Mutations in a minibinder against a ParE-like toxin domain

The starting design is a helical minibinder of 93 residues, with this sequence: SEEFIRALARVLAERADAKFTLESLRRLFNAETQDERDDAAFDVGHIIESAIGDDVDFAERLIEVLNEYPELAEQFLEMVEEIKRRIEEERRQ

Its target is a ParE-like toxin domain-containing protein from a type II toxin-antitoxin system of Gammaproteobacteria, represented by this sequence: MSGELSEAGIEVYESPVFKKALDMLCDEDVAIIEDEIDIIIANPEIGQQKRGDLSYLRVHKFSLNGQQVLLGYNWQEEKLTLHLLMKISTITPKSVARLI

Modelled complex:
Amino acid sequence: MSGELSEAGIEVYESPVFKKALDMLCDEDVAIIEDEIDIIIANPEIGQQKRGDLSYLRVHKFSLNGQQVLLGYNWQEEKLTLHLLMKISTITPKSVARLI
Amino acid sequence: SEEFIRALARVLAERADAKFTLESLRRLFNAETQDERDDAAFDVGHIIESAIGDDVDFAERLIEVLNEYPELAEQFLEMVEEIKRRIEEERRQ
């Protein structure tokens, strides 16, 4: 992963899986994701912290083109690492997450 | 549903914590609210992605298990096949 400095001076890193997910999206969808990343940068504790073995992650949930998207990230010591991006189908109550 | 959960968890346990994997799958299928389902779905998706890593053979083994339960496995199968395809594409470059 390579880091970038945000406009707020926070180091931002992207995992290889996260980078790949962005590469698969059109520019308009990427712009929406980047707006949500800016929301996280402004308030890194907005995502709900996971439990147990995954407690190093927080999840920010938002809507993209009528689908729920889960953005998994870590926030420690003013460093933001973007780990994972998943779409969730809302058509049935037993739908399973799909990796972007 | 429990047969599927155990079959899938058994294969994933080769690469992930068995108890957490089984609990995550059960939470997914037993979720009563969308928030609970989303929470469990993230955990399961992360477990699957991490377990596969860049190992196409392991992804193929997961696909074999998923094909035994096609009605329950459809969205998992899409995820695992997509991961496998991306690994293979990267190796050609």
């Amino acid at each position: 992963m390579s880091g970038e400095l945000s406009e707020a001076g926070i180091e931002v890193y992207e995992s290889p899986v996260f980078k790949k997910a962005l590469d698969m999206l059109c520019d308009e969808d990427v712009a929406i994701i980047e707006d949500e990343i800016d929301i996280i940068i402004a308030n890194p504790e907005i995502g709900q912290q996971k439990r147990g073995d995954l407690s190093y992650l927080r999840v920010h949930k938002f809507s993209l083109n009528g689908q729920q998207v889960l953005l998994g990230y870590n926030w420690q010591e003013e460093k933001l690492t973007l780990h994972l991006l998943m779409k969730i189908s809302t058509i049935t109550p037993k739908s399973v997450a799909r990796l972007i | 549903s429990e047969e599927f959960i155990r079959a899938l968890a058994r294969v994933l346990a080769e690469r992930a914590d068995a108890k957490f994997t089984l609990e995550s799958l059960r939470r997914l299928f037993n979720a009563e609210t969308q928030d609970e389902r989303d929470d469990a779905a993230f955990d399961v998706g992360h477990i699957i992605e991490s377990a596969i890593g860049d190992d196409v053979d392991f992804a193929e083994r997961l696909i074999e298990v998923l094909n035994e339960y096609p009605e329950l496995a459809e969205q998992f199968l899409e995820m695992v096949e997509e991961i496998k395809r991306r690994i293979e594409e990267e190796r050609r470059q």

All structures and effects here come from comparing computer predictions of the interface, and none is measured.

The binder meets the target with helices 2, 3 and 5. On helix 3, F42 sits among hydrophobic target residues, while D35, D38, D39 and D43 form salt bridges with the target's K50, R51 and K61. Helix 2 touches target L54 and V96, and helix 5 lies along the target's C-terminal end and reaches its K20. This design is the first baseline, and a mutant replaces the baseline only if it is predicted to bind more tightly.

What does G45->A do in binder helix 3, where the glycine only grazes target M86? Predicted affinity stays about the same. The added methyl group rests against M86, but the contact is apparently too small to matter.

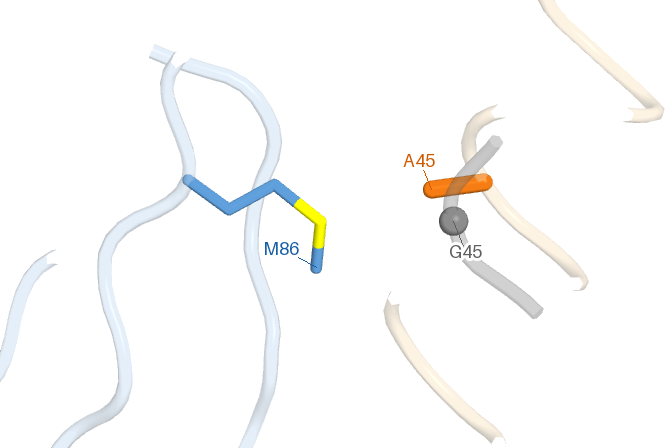
G45->A is shown beside target M86, with the old side chain in gray, the new one in orange and target residues in blue. These views use one predicted model apiece and draw its polar contacts as dashes; the description keeps to bonds found in a majority of the models.

Binder D39 forms salt bridges with target K50 and R51, plus a backbone hydrogen bond to K50, so what follows from D39->K? The mutant is predicted to bind far more weakly, and it cannot be placed reliably on the target. Reversing the charge probably turns attraction to these basic residues into repulsion.

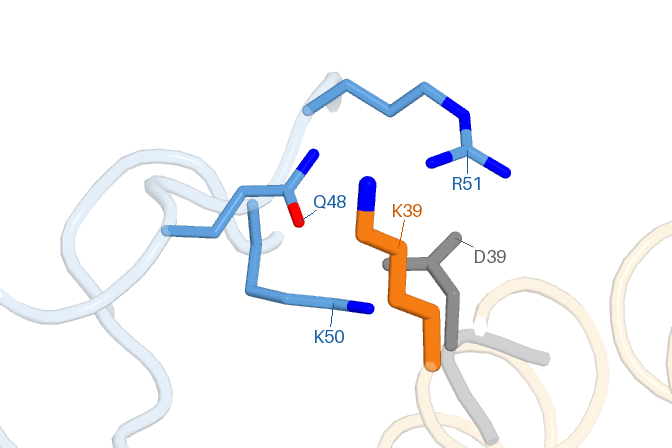
D39->K is laid onto the baseline pose near target Q48, K50 and R51.

Binder R27 lies near the like charge of target R51, and binder F42 nestles among target K50, L57, V59, L70, G72, L84 and M86. How does R27->K/F42->W fare? Predicted affinity falls, and the bound arrangement becomes uncertain. Lysine keeps the positive charge, while tryptophan may be too bulky for the pocket, though the two effects cannot be separated.

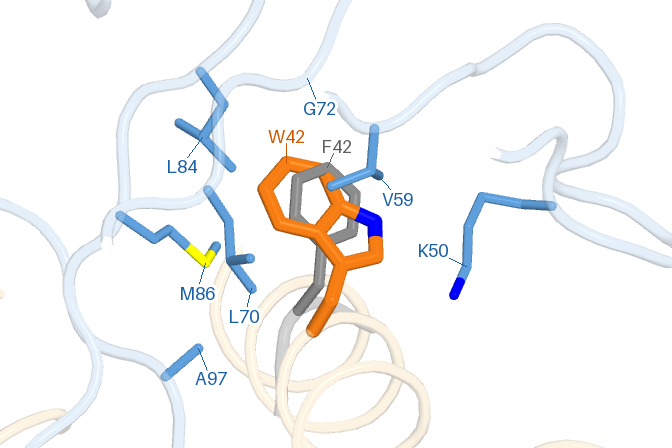
F42->W is shown among target residues including V59, L70, L84 and M86.

What about D35->N/F42->M, which changes the same phenylalanine along with an aspartate paired with target K61? This mutant is predicted to bind more weakly, with no dependable pose to inspect. The lost charge, the lost ring or both could be responsible.

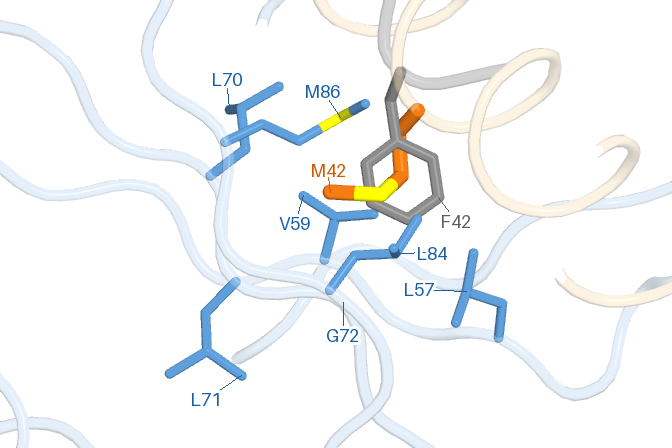
F42->M is shown with target L57, V59, L70, L84 and M86 around it.

Binder R37 only brushes target P93 and S95, so what is the effect of R37->M? There is little change in predicted affinity. Methionine skims target I91, T92 and P93, and elsewhere binder E90 settles against target K20. One marginal contact seems to have replaced another.

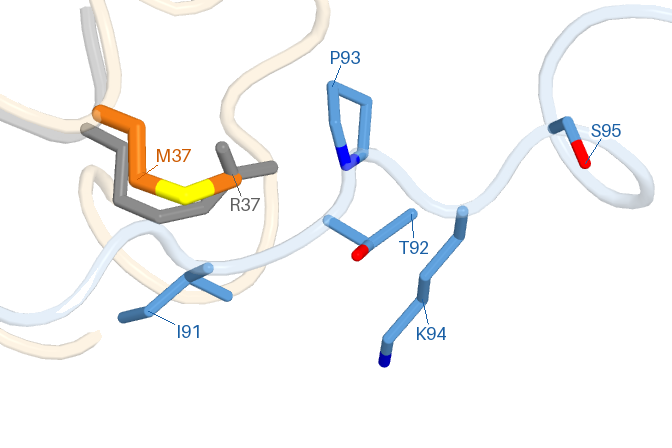
R37->M is shown beside the target stretch from I91 to S95.

What happens when F42->M alone replaces the binder's ring in the pocket around target V59, L70 and L84? Predicted affinity falls, and the binder's placement is unclear. This mutation is therefore costly even with binder D35 intact. Methionine is hydrophobic, but its flexible chain probably fills the pocket less well than a flat ring.

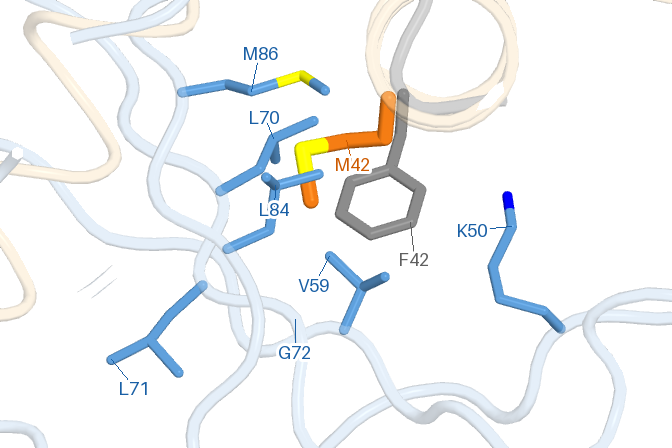
F42->M is overlaid on the baseline pose among target V59, L70, G72, L84 and M86.

Binder D38 pairs with target K61 and leans on target I88, while binder R85 has no lasting partner on the target. What does D38->E/R85->M do? The mutant is predicted to bind about as tightly as the baseline. E38 keeps both interactions and M85 remains unengaged, suggesting that position 38 has room for a longer acid.

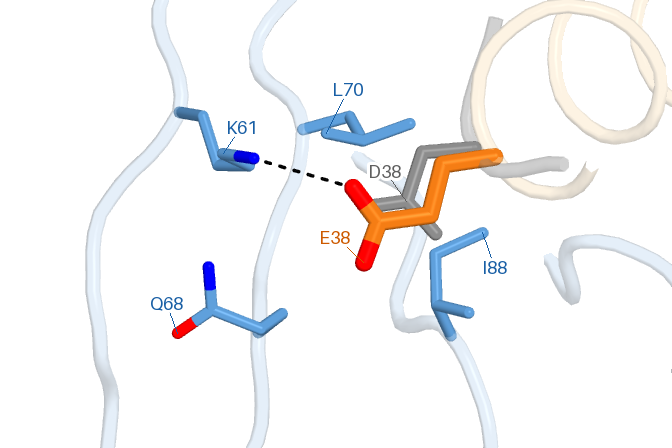
D38->E is shown with target K61, Q68, L70 and I88.

How does the binder respond to D39->S/I83->M, which alters both the partner of target K50 and R51 and a helix 5 residue resting on target L99? Predicted affinity falls steeply, and no trustworthy pose emerges. Given the result with lysine at position 39, losing the acid is a likely cause, although M83 may contribute.

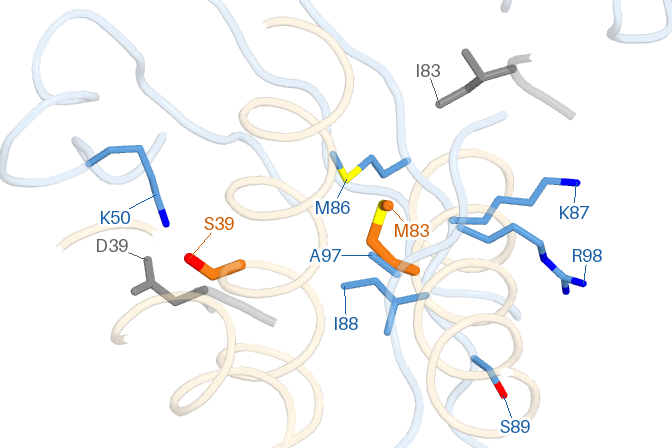
D39->S/I83->M is laid onto the baseline pose, with target residues including K50, M86, I88 and R98.

What comes of F42->W/Q75->R, which changes the binder's pocket residue and a glutamine lying against target S95? The prediction is much weaker binding, without a well-defined pose. Both mutants containing W42 lose ground, which fits a crowded pocket, but neither tests tryptophan alone.

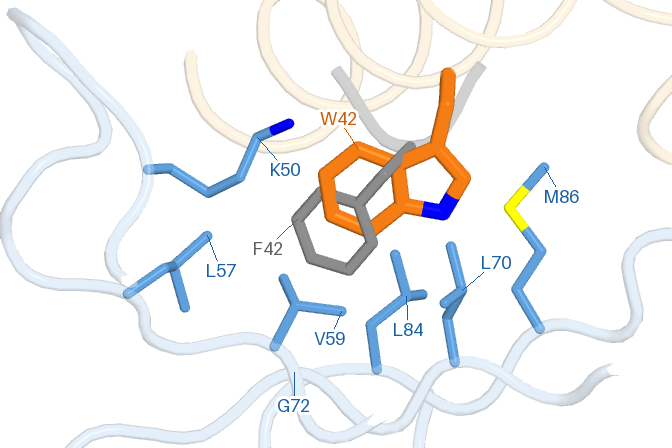
F42->W is shown surrounded by target K50, L57, V59, L70, G72, L84 and M86.

Binder D43 forms a salt bridge with target K50 and also touches target L54, so how does D43->L turn out? Predicted affinity falls sharply, and the complex is too uncertain to reveal new contacts. Leucine might suit L54, but that apparently cannot make up for the lost pairing with K50.

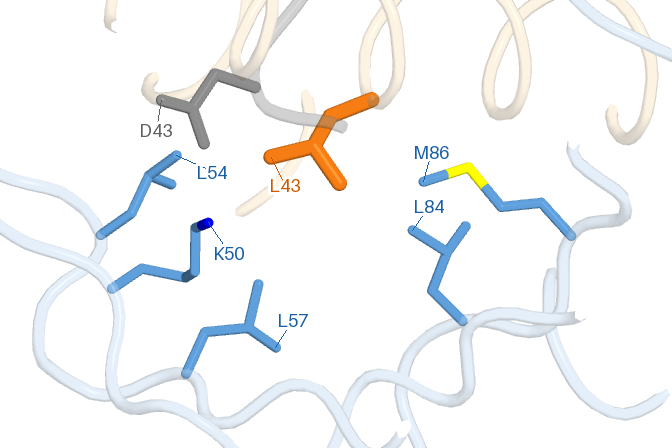
D43->L is shown near target K50, L54 and L57.

In binder helix 2, L28 rests on target V96. What does L28->M change? Predicted affinity is essentially unchanged. Methionine keeps the V96 contact and seems an adequate hydrophobic substitute. Binder F29 also reaches target K94 and binder Q34 hydrogen bonds to target S95, without evident benefit.

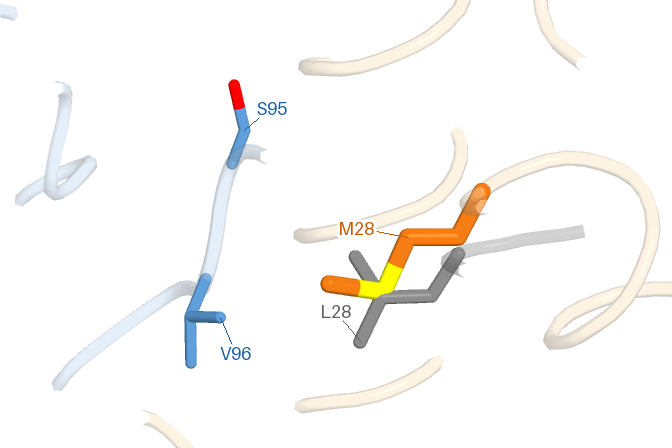
L28->M is shown next to target S95 and V96.

Binder F29 makes no consistent target contact, and binder Q34 only just reaches target I88. What is the result of F29->Y/Q34->W? The mutant is predicted to bind more tightly and becomes the baseline, so both mutations carry forward. Y29 lies against target I91, and W34 covers target T92, P93 and V96. The binder shifts, bringing its L28 onto target I91 and its N30 into a hydrogen bond with target K94. Binder D17 moves away from the like charge of target D53, while binder F42 and H46 lose touch with target M86 and L54, respectively. Aromatic packing along this largely nonpolar stretch plausibly explains the gain, but neither mutation can be credited alone.

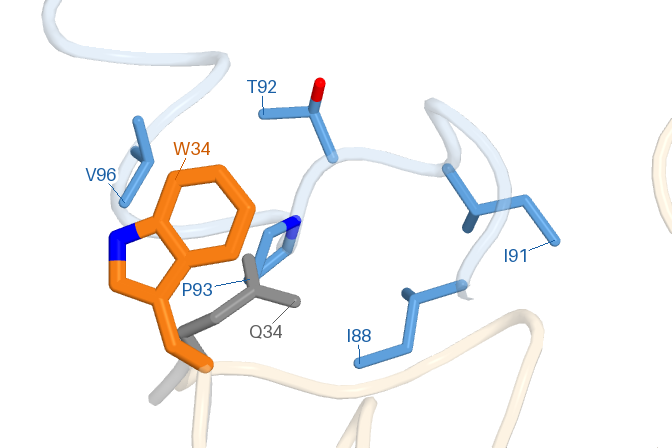
Q34->W is shown with target I88, I91, T92, P93 and V96.

In this new pose, binder M79 has no persistent contact with the target, so what does M79->N do? Predicted affinity falls. N79 finds no partner either, while binder R37 and D38 lose their packing against target I88 and K61, respectively. Direct contacts at position 79 do not explain this, though asparagine, which is polar and a poor helix former, may unsettle helix 5.

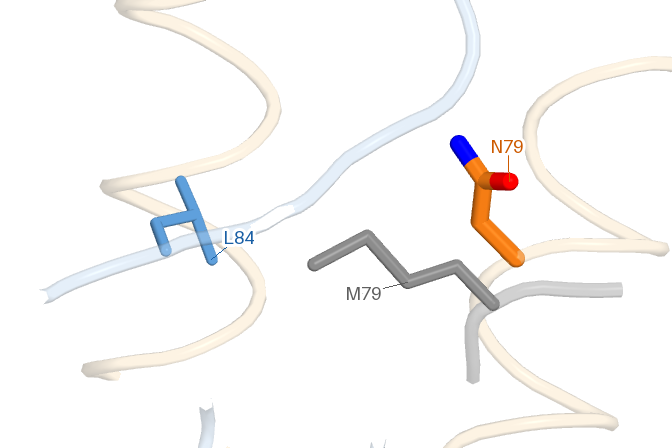
M79->N is shown near target L84.

Binder D38 touches target I88 and forms a salt bridge with target K61, and binder R86 lies against target K20. Where does D38->N/R86->F lead? The mutant is predicted to bind more weakly. N38 keeps I88 but loses K61, while F86 touches target P16 as well as K20. The pose shifts, and binder Y29 and N30 let go of target I91 and K94. The missing salt bridge is a plausible cause, though this pair alone cannot establish it.

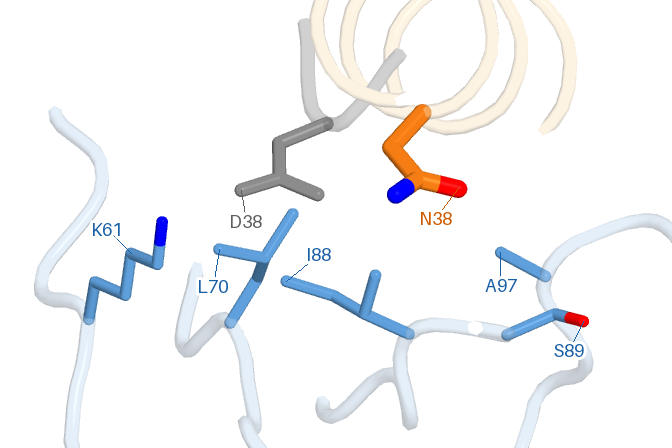
D38->N is shown with target K61, L70, I88, S89 and A97.

Binder Q75 now sits against target I88 and S89, hydrogen bonding to S89 and to the target backbone at K87 and S89. How does Q75->R fare by itself? Predicted affinity falls. Arginine still touches S89 but makes none of those hydrogen bonds, and binder R37 slips off I88. The shorter, neutral amide probably matches this stretch of backbone better.

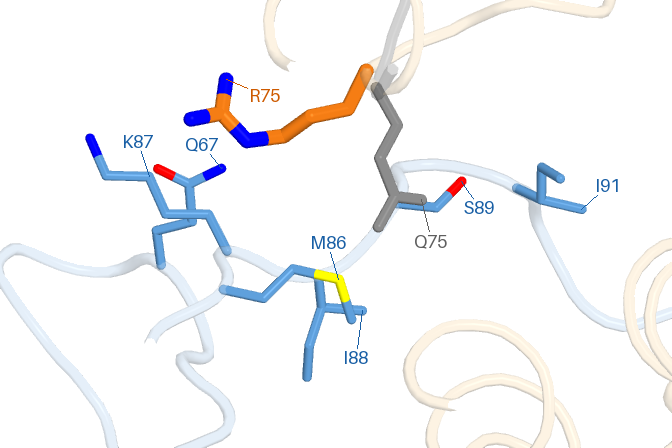
Q75->R is shown near target residues including K87, I88 and S89.

What about R37->V, now that the binder's arginine lies along target I88 and I91 and hydrogen bonds to the backbone of target S89 and I91? Weaker binding is predicted. Valine touches target I91 and P93 but cannot supply those hydrogen bonds. Binder Y29 also leaves I91, and binder N30 loses its hydrogen bond to target K94. Methionine was probably tolerated here earlier because R37 was hardly engaged in the starting pose.

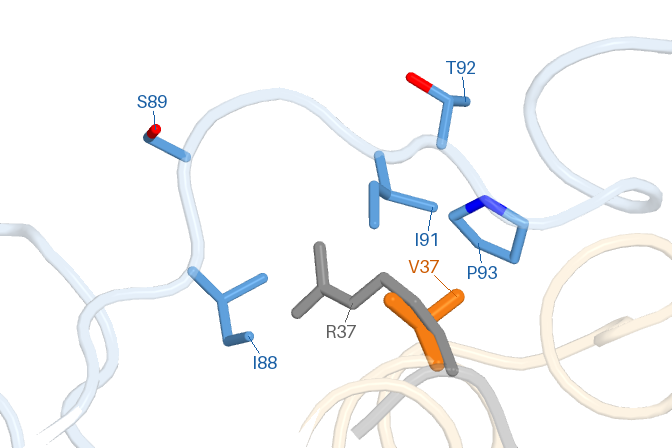
R37->V is shown beside target I88, S89, I91, T92 and P93.

A31, in the binder loop between helices 2 and 3, shares a main-chain hydrogen bond with target K94. What does A31->D bring? Predicted affinity falls. D31 holds no stable contact, and the binder shifts so that its L28 and Y29 leave target I91. New contacts from binder Y29 to target K94 and binder R37 to target P93 do not appear to compensate. Aspartate may favor a different loop shape, disturbing a bond that involves only backbone atoms.

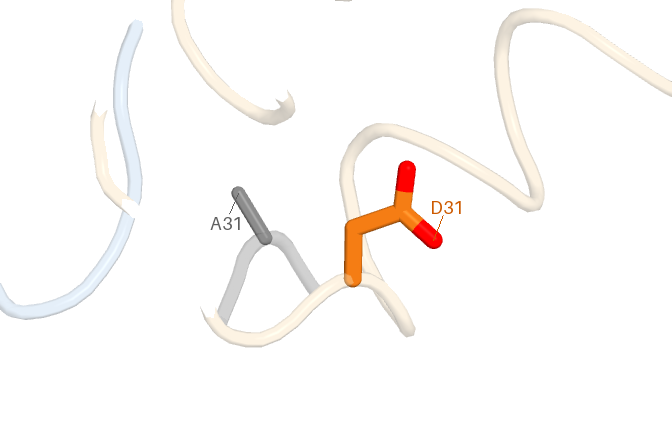
A31->D is shown with no target residue close enough to draw.

How does D38->N behave alone, at the binder position that pairs with target K61 and touches target I88? It is predicted to bind far more weakly. The I88 contact survives, but the salt bridge disappears and the pose shifts, pulling binder L28 and Y29 off target I91. Since glutamate was tolerated in the starting design, charge seems to matter more than length. The milder loss with D38->N/R86->F suggests that F86 partly offsets the damage.

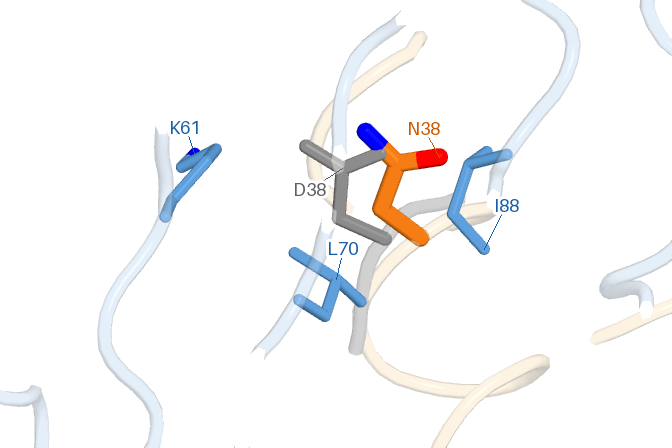
D38->N is shown next to target K61, L70 and I88.

In binder helix 5, E82 rests against target M24, so what is the effect of E82->I? Predicted affinity rises greatly, and this mutant becomes the baseline. Isoleucine fits against target K20, A21 and M24, probably because a branched hydrocarbon suits their nonpolar surfaces better than a carboxylate does. Binder E78 gains a salt bridge with target K87, and binder H46 and M79 meet target L54 and L84, respectively, although binder Q75 loses its hydrogen bond to the K87 backbone.

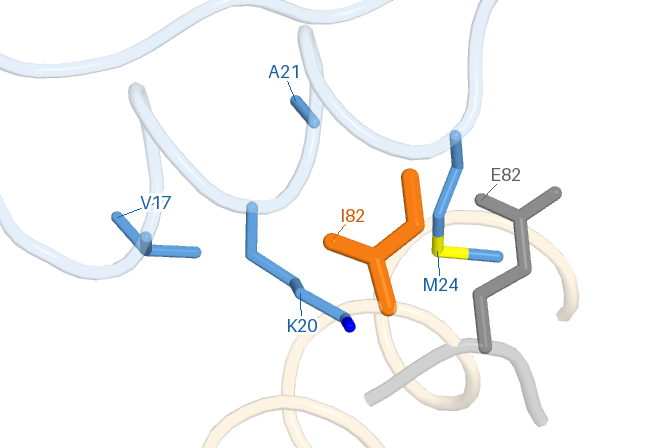
E82->I is shown with target V17, K20, A21 and M24.

The best design overall carries F29->Y/Q34->W/E82->I. It is predicted to bind far more tightly than the starting design, and its interface is modelled with confidence.

Its sequence is: SEEFIRALARVLAERADAKFTLESLRRLYNAETWDERDDAAFDVGHIIESAIGDDVDFAERLIEVLNEYPELAEQFLEMVEIIKRRIEEERRQ

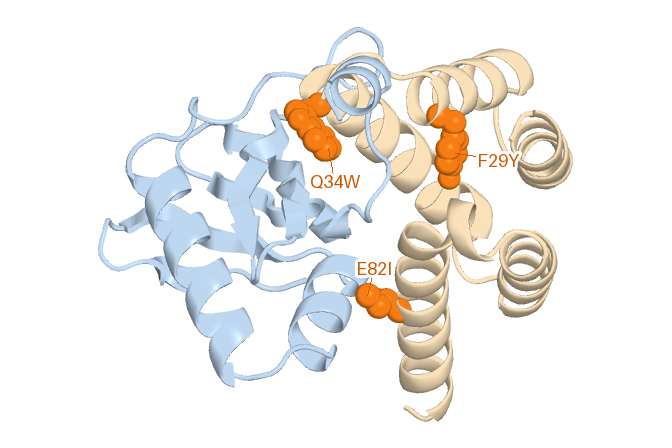
The whole final complex is shown with the target in pale blue, the binder in pale orange and the side chains from F29->Y/Q34->W/E82->I as orange spheres.

Against this target, the predictions favor a hydrophobic anchor flanked by acids on binder helix 3. Phenylalanine at binder position 42 fills the pocket around target V59, L70 and L84, while acids at binder positions 35, 38, 39 and 43 pair with target K61 and K50. Along the target stretch from I88 to V96, they favor the binder's Y29 and W34 as a pair, with hydrogen bonds from R37, Q75 and the backbone of A31. On binder helix 5, they favor nonpolar side chains: isoleucine at 82, facing target A21 and M24, and methionine at 79, near target L84.

The predictions argue against removing the binder's negative charge at 38, 39 or 43, and against replacing F42 with methionine or, less certainly, tryptophan. They also disfavor aspartate at 31, asparagine at 79, and side chains at 37 or 75 that give up hydrogen bonds to the target's backbone.